The target was a globin-coupled methyl-accepting chemotaxis protein from Roseobacteraceae.

Target sequence: MLAVKQISLVRNDFRRLAPVRPEMFKRFYERLFEIAPHTRDLYSESLTEEAIRVNGLLEIAFLSLDHPQAMFATLHTLGRDFSGFGIWETQSDLVVDLLVEVFAEFGGEDWGTELEKAWHSVLSFIAQGMKEGVVPKGAIA

Starting nanobody binder, numbered sequentially along the chain: QLQLVESGGGLVQAGGSMRLSCAASRNIEIRYAGWHRQAPGKQRELVAKIFSGNTDYADSVKGRFTISRDNTKNTVYLQMNSLKVEDTAVYYCAAWGRGTINDYWGQGTQVTVSS

Predicted complex (target, then binder):
Amino acid sequence: MLAVKQISLVRNDFRRLAPVRPEMFKRFYERLFEIAPHTRDLYSESLTEEAIRVNGLLEIAFLSLDHPQAMFATLHTLGRDFSGFGIWETQSDLVVDLLVEVFAEFGGEDWGTELEKAWHSVLSFIAQGMKEGVVPKGAIA
Amino acid sequence: QLQLVESGGGLVQAGGSMRLSCAASRNIEIRYAGWHRQAPGKQRELVAKIFSGNTDYADSVKGRFTISRDNTKNTVYLQMNSLKVEDTAVYYCAAWGRGTINDYWGQGTQVTVSS
């Protein structure tokens, strides 16, 4: 379970990042393709369009954290929407670690250990929820 | 300005071993590092990389090369064993660290494997 303080820290920081999110998420994909070159084949759109997609994913995921009754259904739907294009279901630890590094790169004077832990915890929680939406219980033959 | 300097290259007989080093000019926490090589007339290729403690290798060097990182020395290493003539190339390191915006590249070190 995520602490209320961790959610608040992440949301406040994500809001602060609003002016730089397009550049920040393009940087995420540039580094992703450097670290895991095979992932380039999963993304056919421009980096600008992919940055918009991941930003939208995170906005929806963060909004769902206020609504625990619908939260897991929302995260499961996000996981399915990104299935087949998603490194989230197979390489979620890589994605989370890389997002944290990119947020730190753009983090400014307010970036510190507490904020870094909060980001890692919140993103890991979201990634796990998305992963659960992709792999149906008991369906793998 | 951050600079990466490769060292350890030279001439080695096939079947031999060599260790390349890539040292950063200032104290950084290296988060990503990769070793690339470019043989004459060929495109530069990634041969080894490390990120978040995970390593990965090109098929042509898997089992023979090992990448490692020592942040107390701001240095990345490539241990190359069982060297083949086909490993002859200029080897480049690339890296970035906590809070850096740019990828940094070294100028390269020559490795020549003689038969």

All structures and binding effects described here were predicted by computation, not measured in a laboratory.

Step 1 changed binder Phe51 to Trp, Ser52 to Tyr, Arg98 to Leu and Gly99 to Arg. Phe51 had rested against target Ile35, Leu94, Asp97, Leu98 and Glu101, and Ser52 had hydrogen-bonded to Asp97. Arg98 had formed salt bridges with target Glu101 and Glu116, while Gly99 had grazed Glu105. The combination was predicted to be affinity-reducing, so the starting design remained the reference. No reliable complex emerged. Crowding and lost salt bridges were plausible causes, but could not be separated.

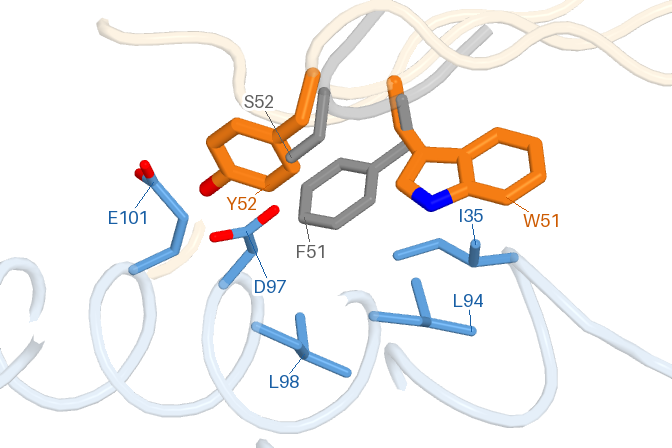
Phe51 to Trp and Ser52 to Tyr, overlaid on the reference pose, with old side chains gray, new ones orange and target Ile35, Leu94, Asp97, Leu98 and Glu101 blue. Only one of the repeated predictions is pictured each time, with dashes for its possible hydrogen bonds; some don't hold up in repeat predictions, and the text doesn't count them.

Step 2 changed binder Lys49 to Met in CDR2. The lysine had touched target Ile35 and hydrogen-bonded to its backbone. The replacement tended to leave predicted binding alone and was not kept. Methionine retained the packing without the hydrogen bond, suggesting that this bond contributed little.

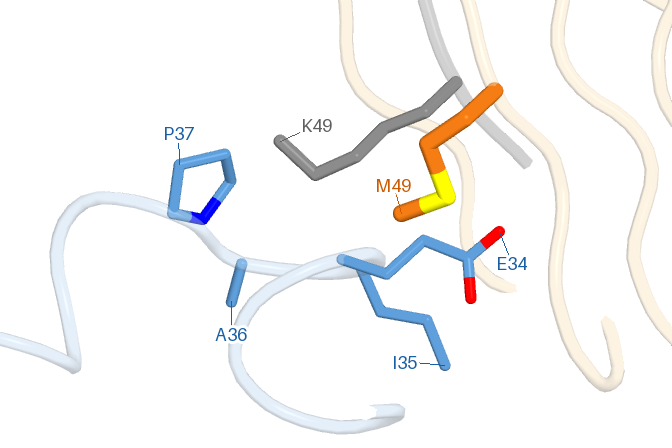
Lys49 to Met beside target Glu34, Ile35, Ala36 and Pro37.

Step 3 changed binder Ile28 to Phe, Asn54 to Ser, Thr100 to Arg and Asp103 to Glu. Only the latter two had made steady contacts, both with target Arg31: a backbone hydrogen bond and a salt bridge, respectively. Together, the replacements compromised predicted affinity and were dropped. The variant could not be placed with confidence, leaving the cause unresolved.

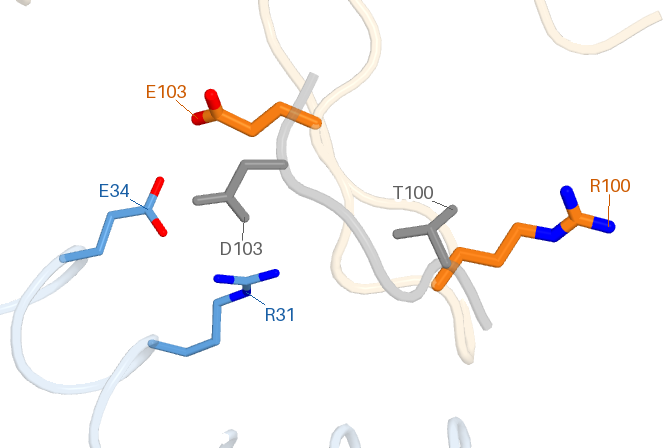
Thr100 to Arg and Asp103 to Glu near target Arg31 and Glu34.

Step 4 changed binder Tyr32 to Val, Lys49 to Glu, Arg98 to Val and Thr100 to Lys. Tyr32 had lain against target Glu34 and Ile35, and the others had made the polar contacts already described. Weaker binding was computed, and the reference stood. No dependable pose was found, perhaps because aromatic packing and both Arg98 salt bridges were removed at once.

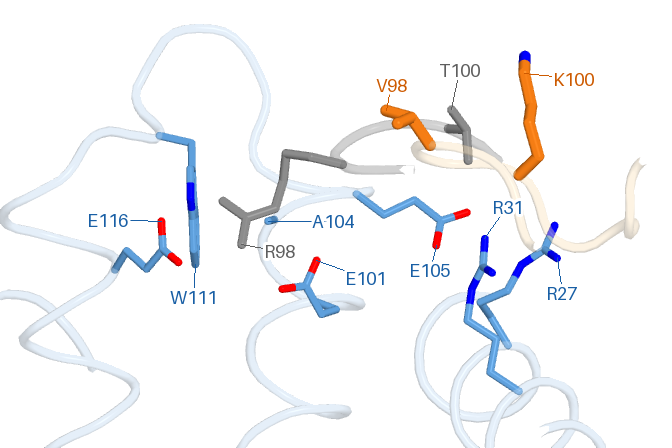
Arg98 to Val and Thr100 to Lys, overlaid on the reference pose near target Arg31, Glu101 and Glu116.

Step 5 changed binder Asp103 to Thr in CDR3. The aspartate had paired with target Arg31 but sat close to the negatively charged Glu34. Per the model, the replacement probably boosted affinity, and the variant became the reference. Threonine hydrogen-bonded to both target residues and packed against Glu34. Its neutral hydroxyl likely relieved repulsion while preserving polar contact.

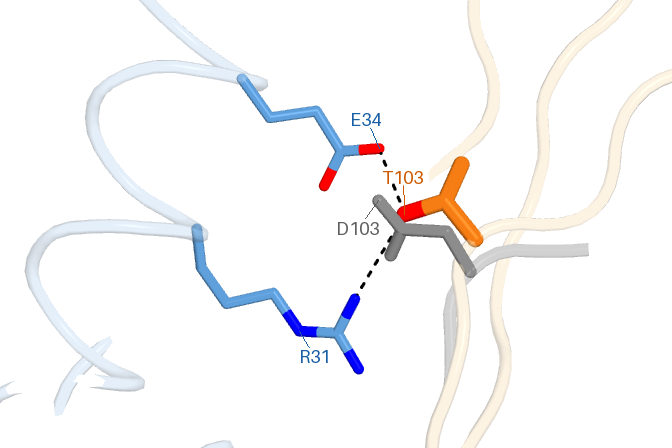
Asp103 to Thr with target Arg31 and Glu34.

Step 6 changed binder Trp96 to Glu in CDR3. The tryptophan had contacted target Arg31, Leu98 and Glu101 and hydrogen-bonded to Glu34. The change was modelled as strongly affinity-reducing and was discarded. No reliable arrangement resulted. Glutamate probably sacrificed broad packing while placing a negative charge near two target carboxylates.

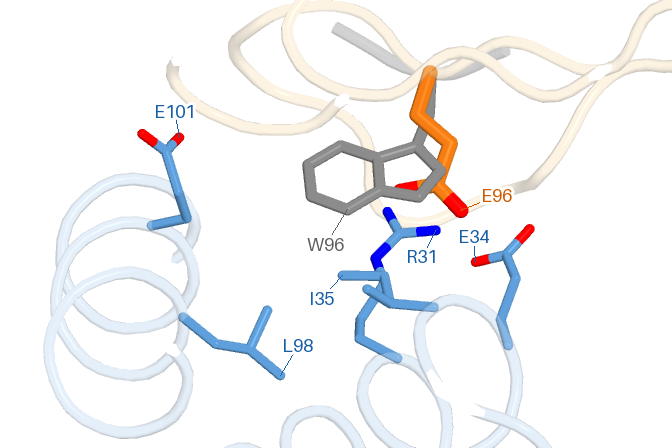
Trp96 to Glu, overlaid on the reference pose among target Arg31, Glu34, Leu98 and Glu101.

Step 7 changed binder Asn102 to Asp and Thr103 to Glu. Asn102 had only brushed target Arg31, whereas Thr103 had bonded to both Arg31 and Glu34. The pair tended to worsen predicted binding and was not retained. Asp102 made no steady contact, and Glu103 lay near target Glu34, probably restoring the earlier repulsion.

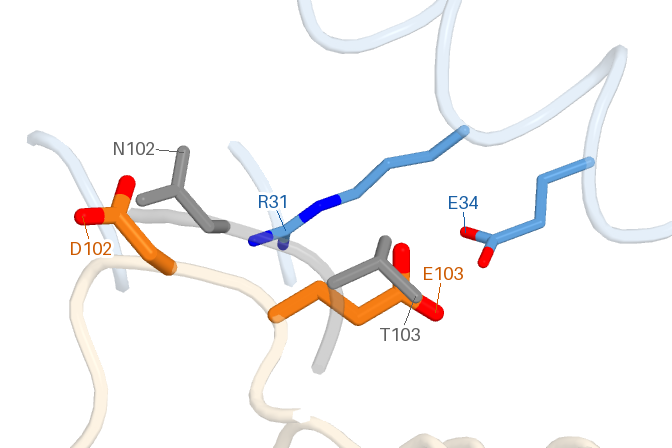
Asn102 to Asp and Thr103 to Glu near target Arg31 and Glu34.

Step 8 changed binder Trp96 to Phe and Thr103 to Gln. Both original residues had hydrogen-bonded to target Glu34. The replacements severely compromised predicted affinity and were rejected. The binding geometry was uncertain. Phenylalanine's smaller ring and lack of a hydrogen-bond donor may have mattered, as may glutamine's greater length.

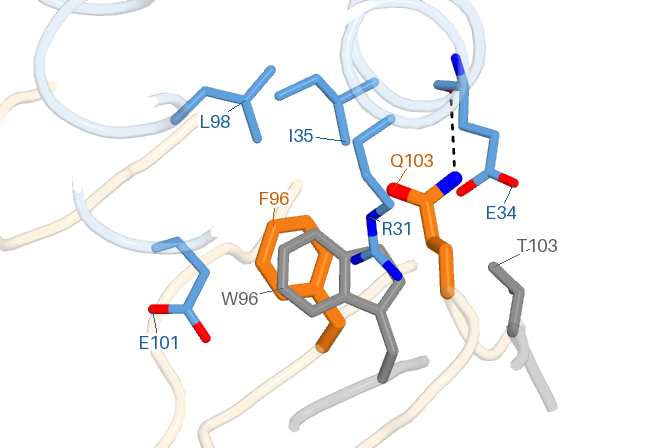
Trp96 to Phe and Thr103 to Gln with target Arg31, Glu34, Leu98 and Glu101.

Step 9 changed binder Thr100 to Ser and Thr103 to Glu. In the reference, Thr100 had lightly touched target Arg31 and Glu105, and Thr103 had bridged Arg31 and Glu34. Much weaker binding was computed, and neither replacement was kept. No trustworthy pose emerged, although repulsion from target Glu34 would fit all the Glu103 variants.

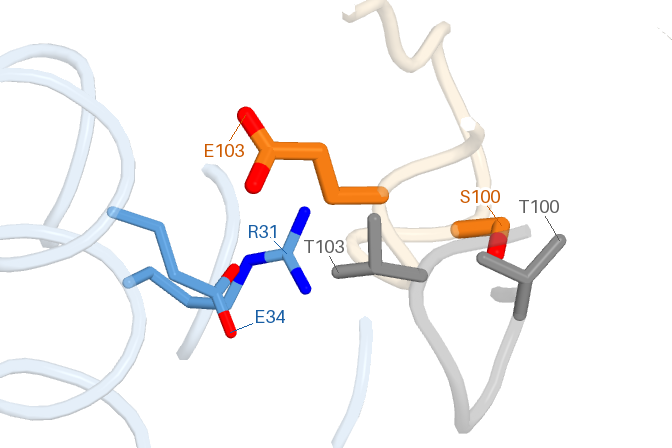
Thr100 to Ser and Thr103 to Glu near target Arg31 and Glu34.

Step 10 changed binder Asp56 to Ser and Thr100 to Glu. Asp56 had lacked a steady partner, and Thr100 had made only glancing contacts. Per the model, the pair probably did not alter affinity, and the reference stood. Ser56 remained unengaged, while Glu100 made a backbone hydrogen bond to target Arg31, an interaction that likely depended little on the side chain.

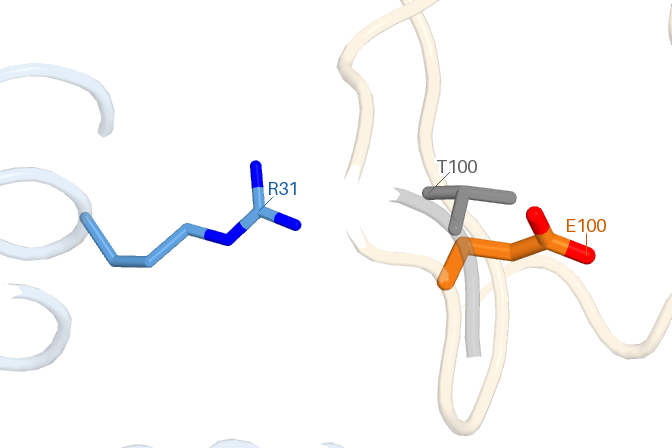
Thr100 to Glu beside target Arg31.

Step 11 changed the binder's own Arg31 to Lys and Tyr32 to Lys in CDR1. The arginine had packed against target Glu101 in a salt bridge, and the tyrosine had covered Glu34 and Ile35. The variant was predicted to be strongly affinity-reducing and was dropped. It could not be reliably positioned. Positive charge alone apparently could not stand in for the guanidinium group, the aromatic ring, or both.

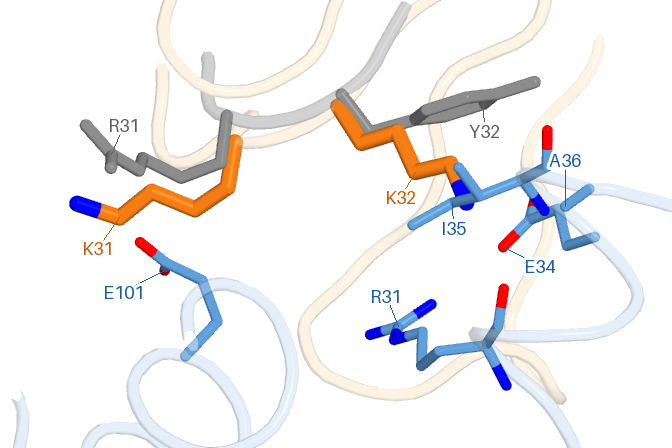
Binder Arg31 to Lys and Tyr32 to Lys, overlaid on the reference pose near target Glu34, Ile35 and Glu101.

Step 12 changed binder Lys49 to Arg, Gly53 to Lys, Thr100 to Ser and Ile101 to Leu. Lys49 had held target Ile35, Gly53 had lacked steady contacts, and Thr100 and Ile101 had skimmed the surface around target Arg31. The set tended to improve predicted binding and became the reference. Arg49 preserved the Ile35 contacts, Lys53 remained free, Ser100 made a backbone hydrogen bond to target Arg31, and Leu101 brushed Arg27, Arg31 and Glu105. Binder Thr103 lost its bond to target Arg31. CDR3 may have settled more favorably, but no single replacement could be credited.

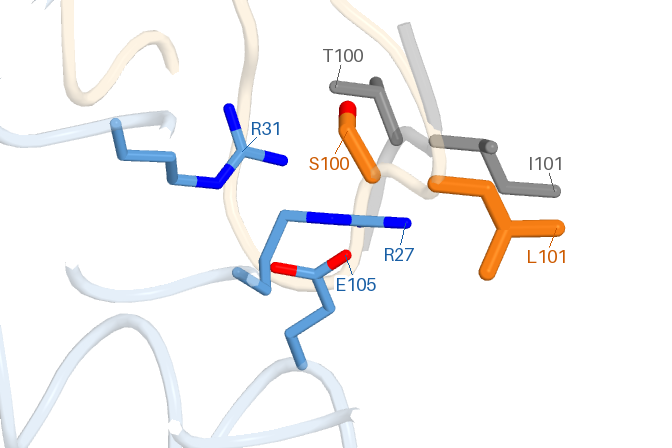
Ile101 to Leu and Thr100 to Ser with target Arg27, Arg31 and Glu105.

Step 13 changed binder Glu29 to Asp in CDR1 and Asn54 to Ser in CDR2. Neither residue had steadily touched the target. The replacements gave improved predicted affinity and were carried into the reference. The new residues also lacked steady partners, so their contacts did not explain the gain.

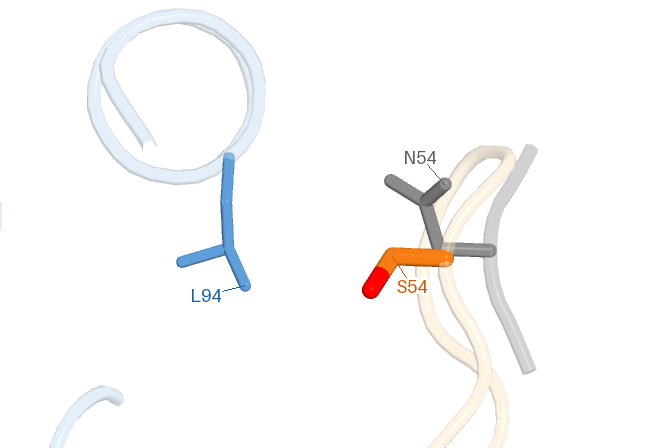
Asn54 to Ser with target Leu94.

Step 14 changed binder Arg31, the salt-bridge partner of target Glu101, to Tyr. Far weaker binding was computed, and arginine was retained. The binder adopted a different pose, with tyrosine hydrogen-bonding to target Asp81 and lying against Asp81 and Phe82. The salt bridge had probably helped anchor the original orientation.

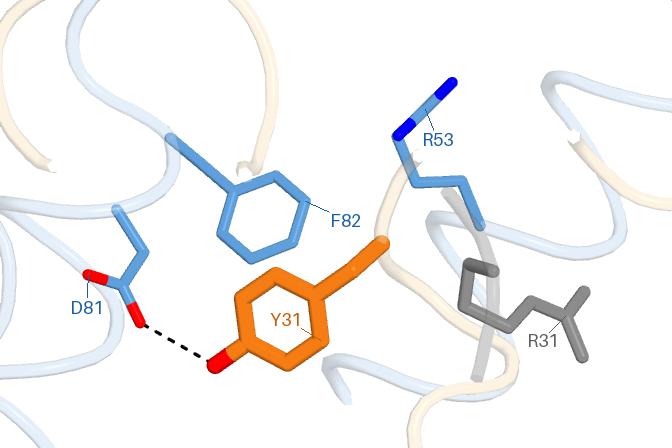
Binder Arg31 to Tyr near target Arg53, Asp81 and Phe82, with the reference binder overlaid on the new pose.

Step 15 changed binder Tyr32 to Phe and Phe51 to Leu. Both rings had touched target Ile35, with Phe51 also spanning Leu94, Asp97, Leu98 and Glu101. Per the model, the pair probably lowered affinity sharply, and it was discarded. No credible complex was obtained. Loss of the hydroxyl at position 32, the ring at 51, or both could have been responsible.

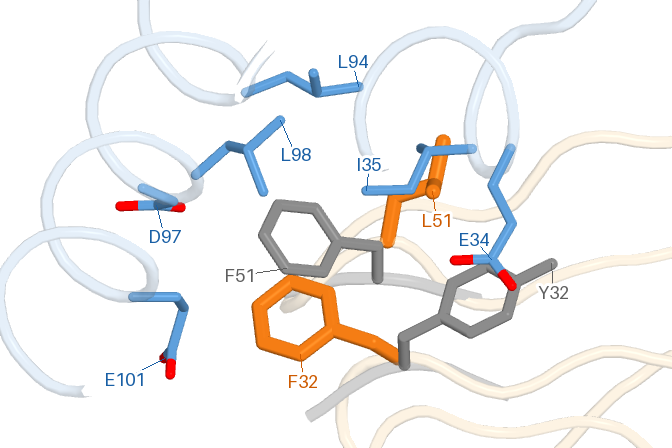
Tyr32 to Phe and Phe51 to Leu, overlaid on the reference pose near target Glu34, Ile35, Leu94 and Leu98.

Step 16 changed only binder Phe51, on that same target patch, to Leu. This rendered the binder far less potent in predicted binding, and phenylalanine stayed. Leucine reached only target Asp97 and Leu98. Although binder Arg49 gained contact with Leu94, Tyr32 lost its packing against Glu34, and Ser52 and Trp96 lost their hydrogen bonds. The ring therefore seemed both to cover the hydrophobic patch and to support neighboring contacts.

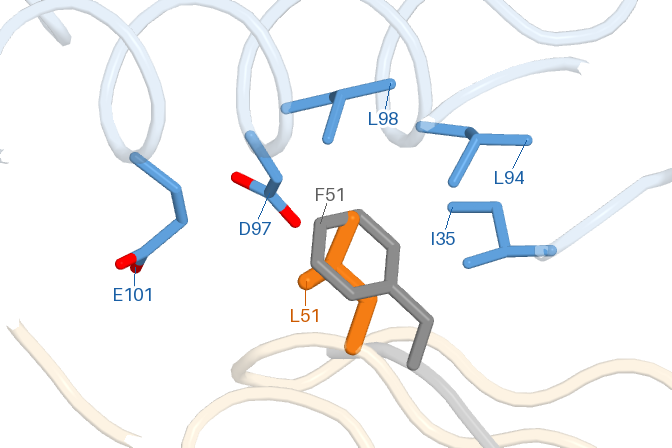
Phe51 to Leu among target Ile35, Leu94, Asp97, Leu98 and Glu101.

Step 17 changed binder Arg49 to Lys, Lys53 to Glu, Ser100 to Arg and Leu101 to Ile. In the reference, Arg49 had held target Ile35, Lys53 had been free, and Ser100 had made a backbone hydrogen bond to Glu105. Leu101 had nestled against target Arg27, Val102, Glu105 and Phe106, with a backbone hydrogen bond to Arg31. The combination was predicted to be strongly affinity-reducing and was rejected. Its pose was unresolved. Isoleucine may have fitted less well, or Glu53 may have been repelled by the acidic site, but neither effect was isolated.

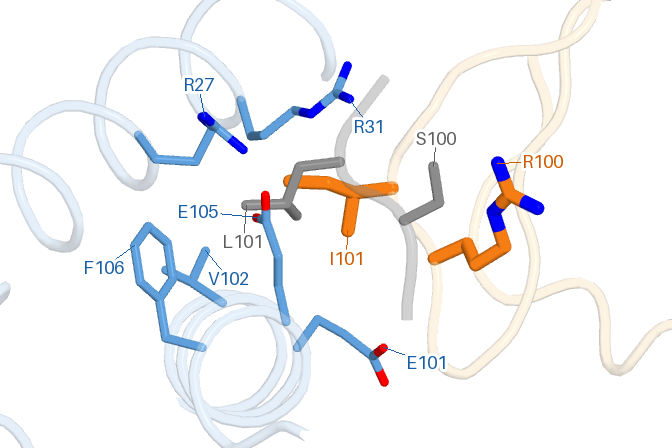
Leu101 to Ile and Ser100 to Arg near target Arg27, Arg31, Val102, Glu105 and Phe106.

The best design came from step 13 and was predicted to bind far better than the start, with a confidently modelled interface. It carried Glu29 to Asp, Lys49 to Arg, Gly53 to Lys, Asn54 to Ser, Thr100 to Ser, Ile101 to Leu and Asp103 to Thr.

Final sequence: QLQLVESGGGLVQAGGSMRLSCAASRNIDIRYAGWHRQAPGKQRELVARIFSKSTDYADSVKGRFTISRDNTKNTVYLQMNSLKVEDTAVYYCAAWGRGSLNTYWGQGTQVTVSS

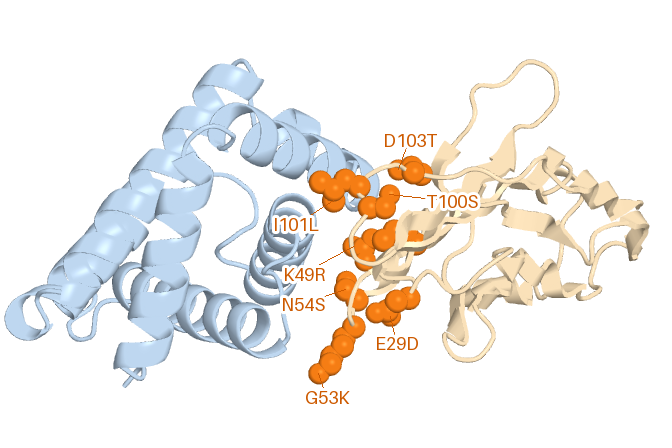
The final complex, with the target pale blue, the binder pale orange and side chains differing from the start as orange spheres.

Overall, the predictions favored an aromatic binder core of Phe51, Trp96 and Tyr32 over the target helices bearing Ile35 and Leu98. Around it, they favored binder Arg31 against target Glu101 and a small, neutral hydrogen-bonding residue at binder position 103 beside Glu34. Binder Arg98, paired with target Glu101 and Glu116, Ser52 at Asp97, and Leu101 against Val102 and Phe106 also appeared useful, though they were changed only in combinations. Position 49 accepted lysine, methionine or arginine, all long enough to lie along target Ile35. The predictions disfavored shrinking the core aromatics, replacing the interface arginines, and placing negative charge at binder position 96 or 103.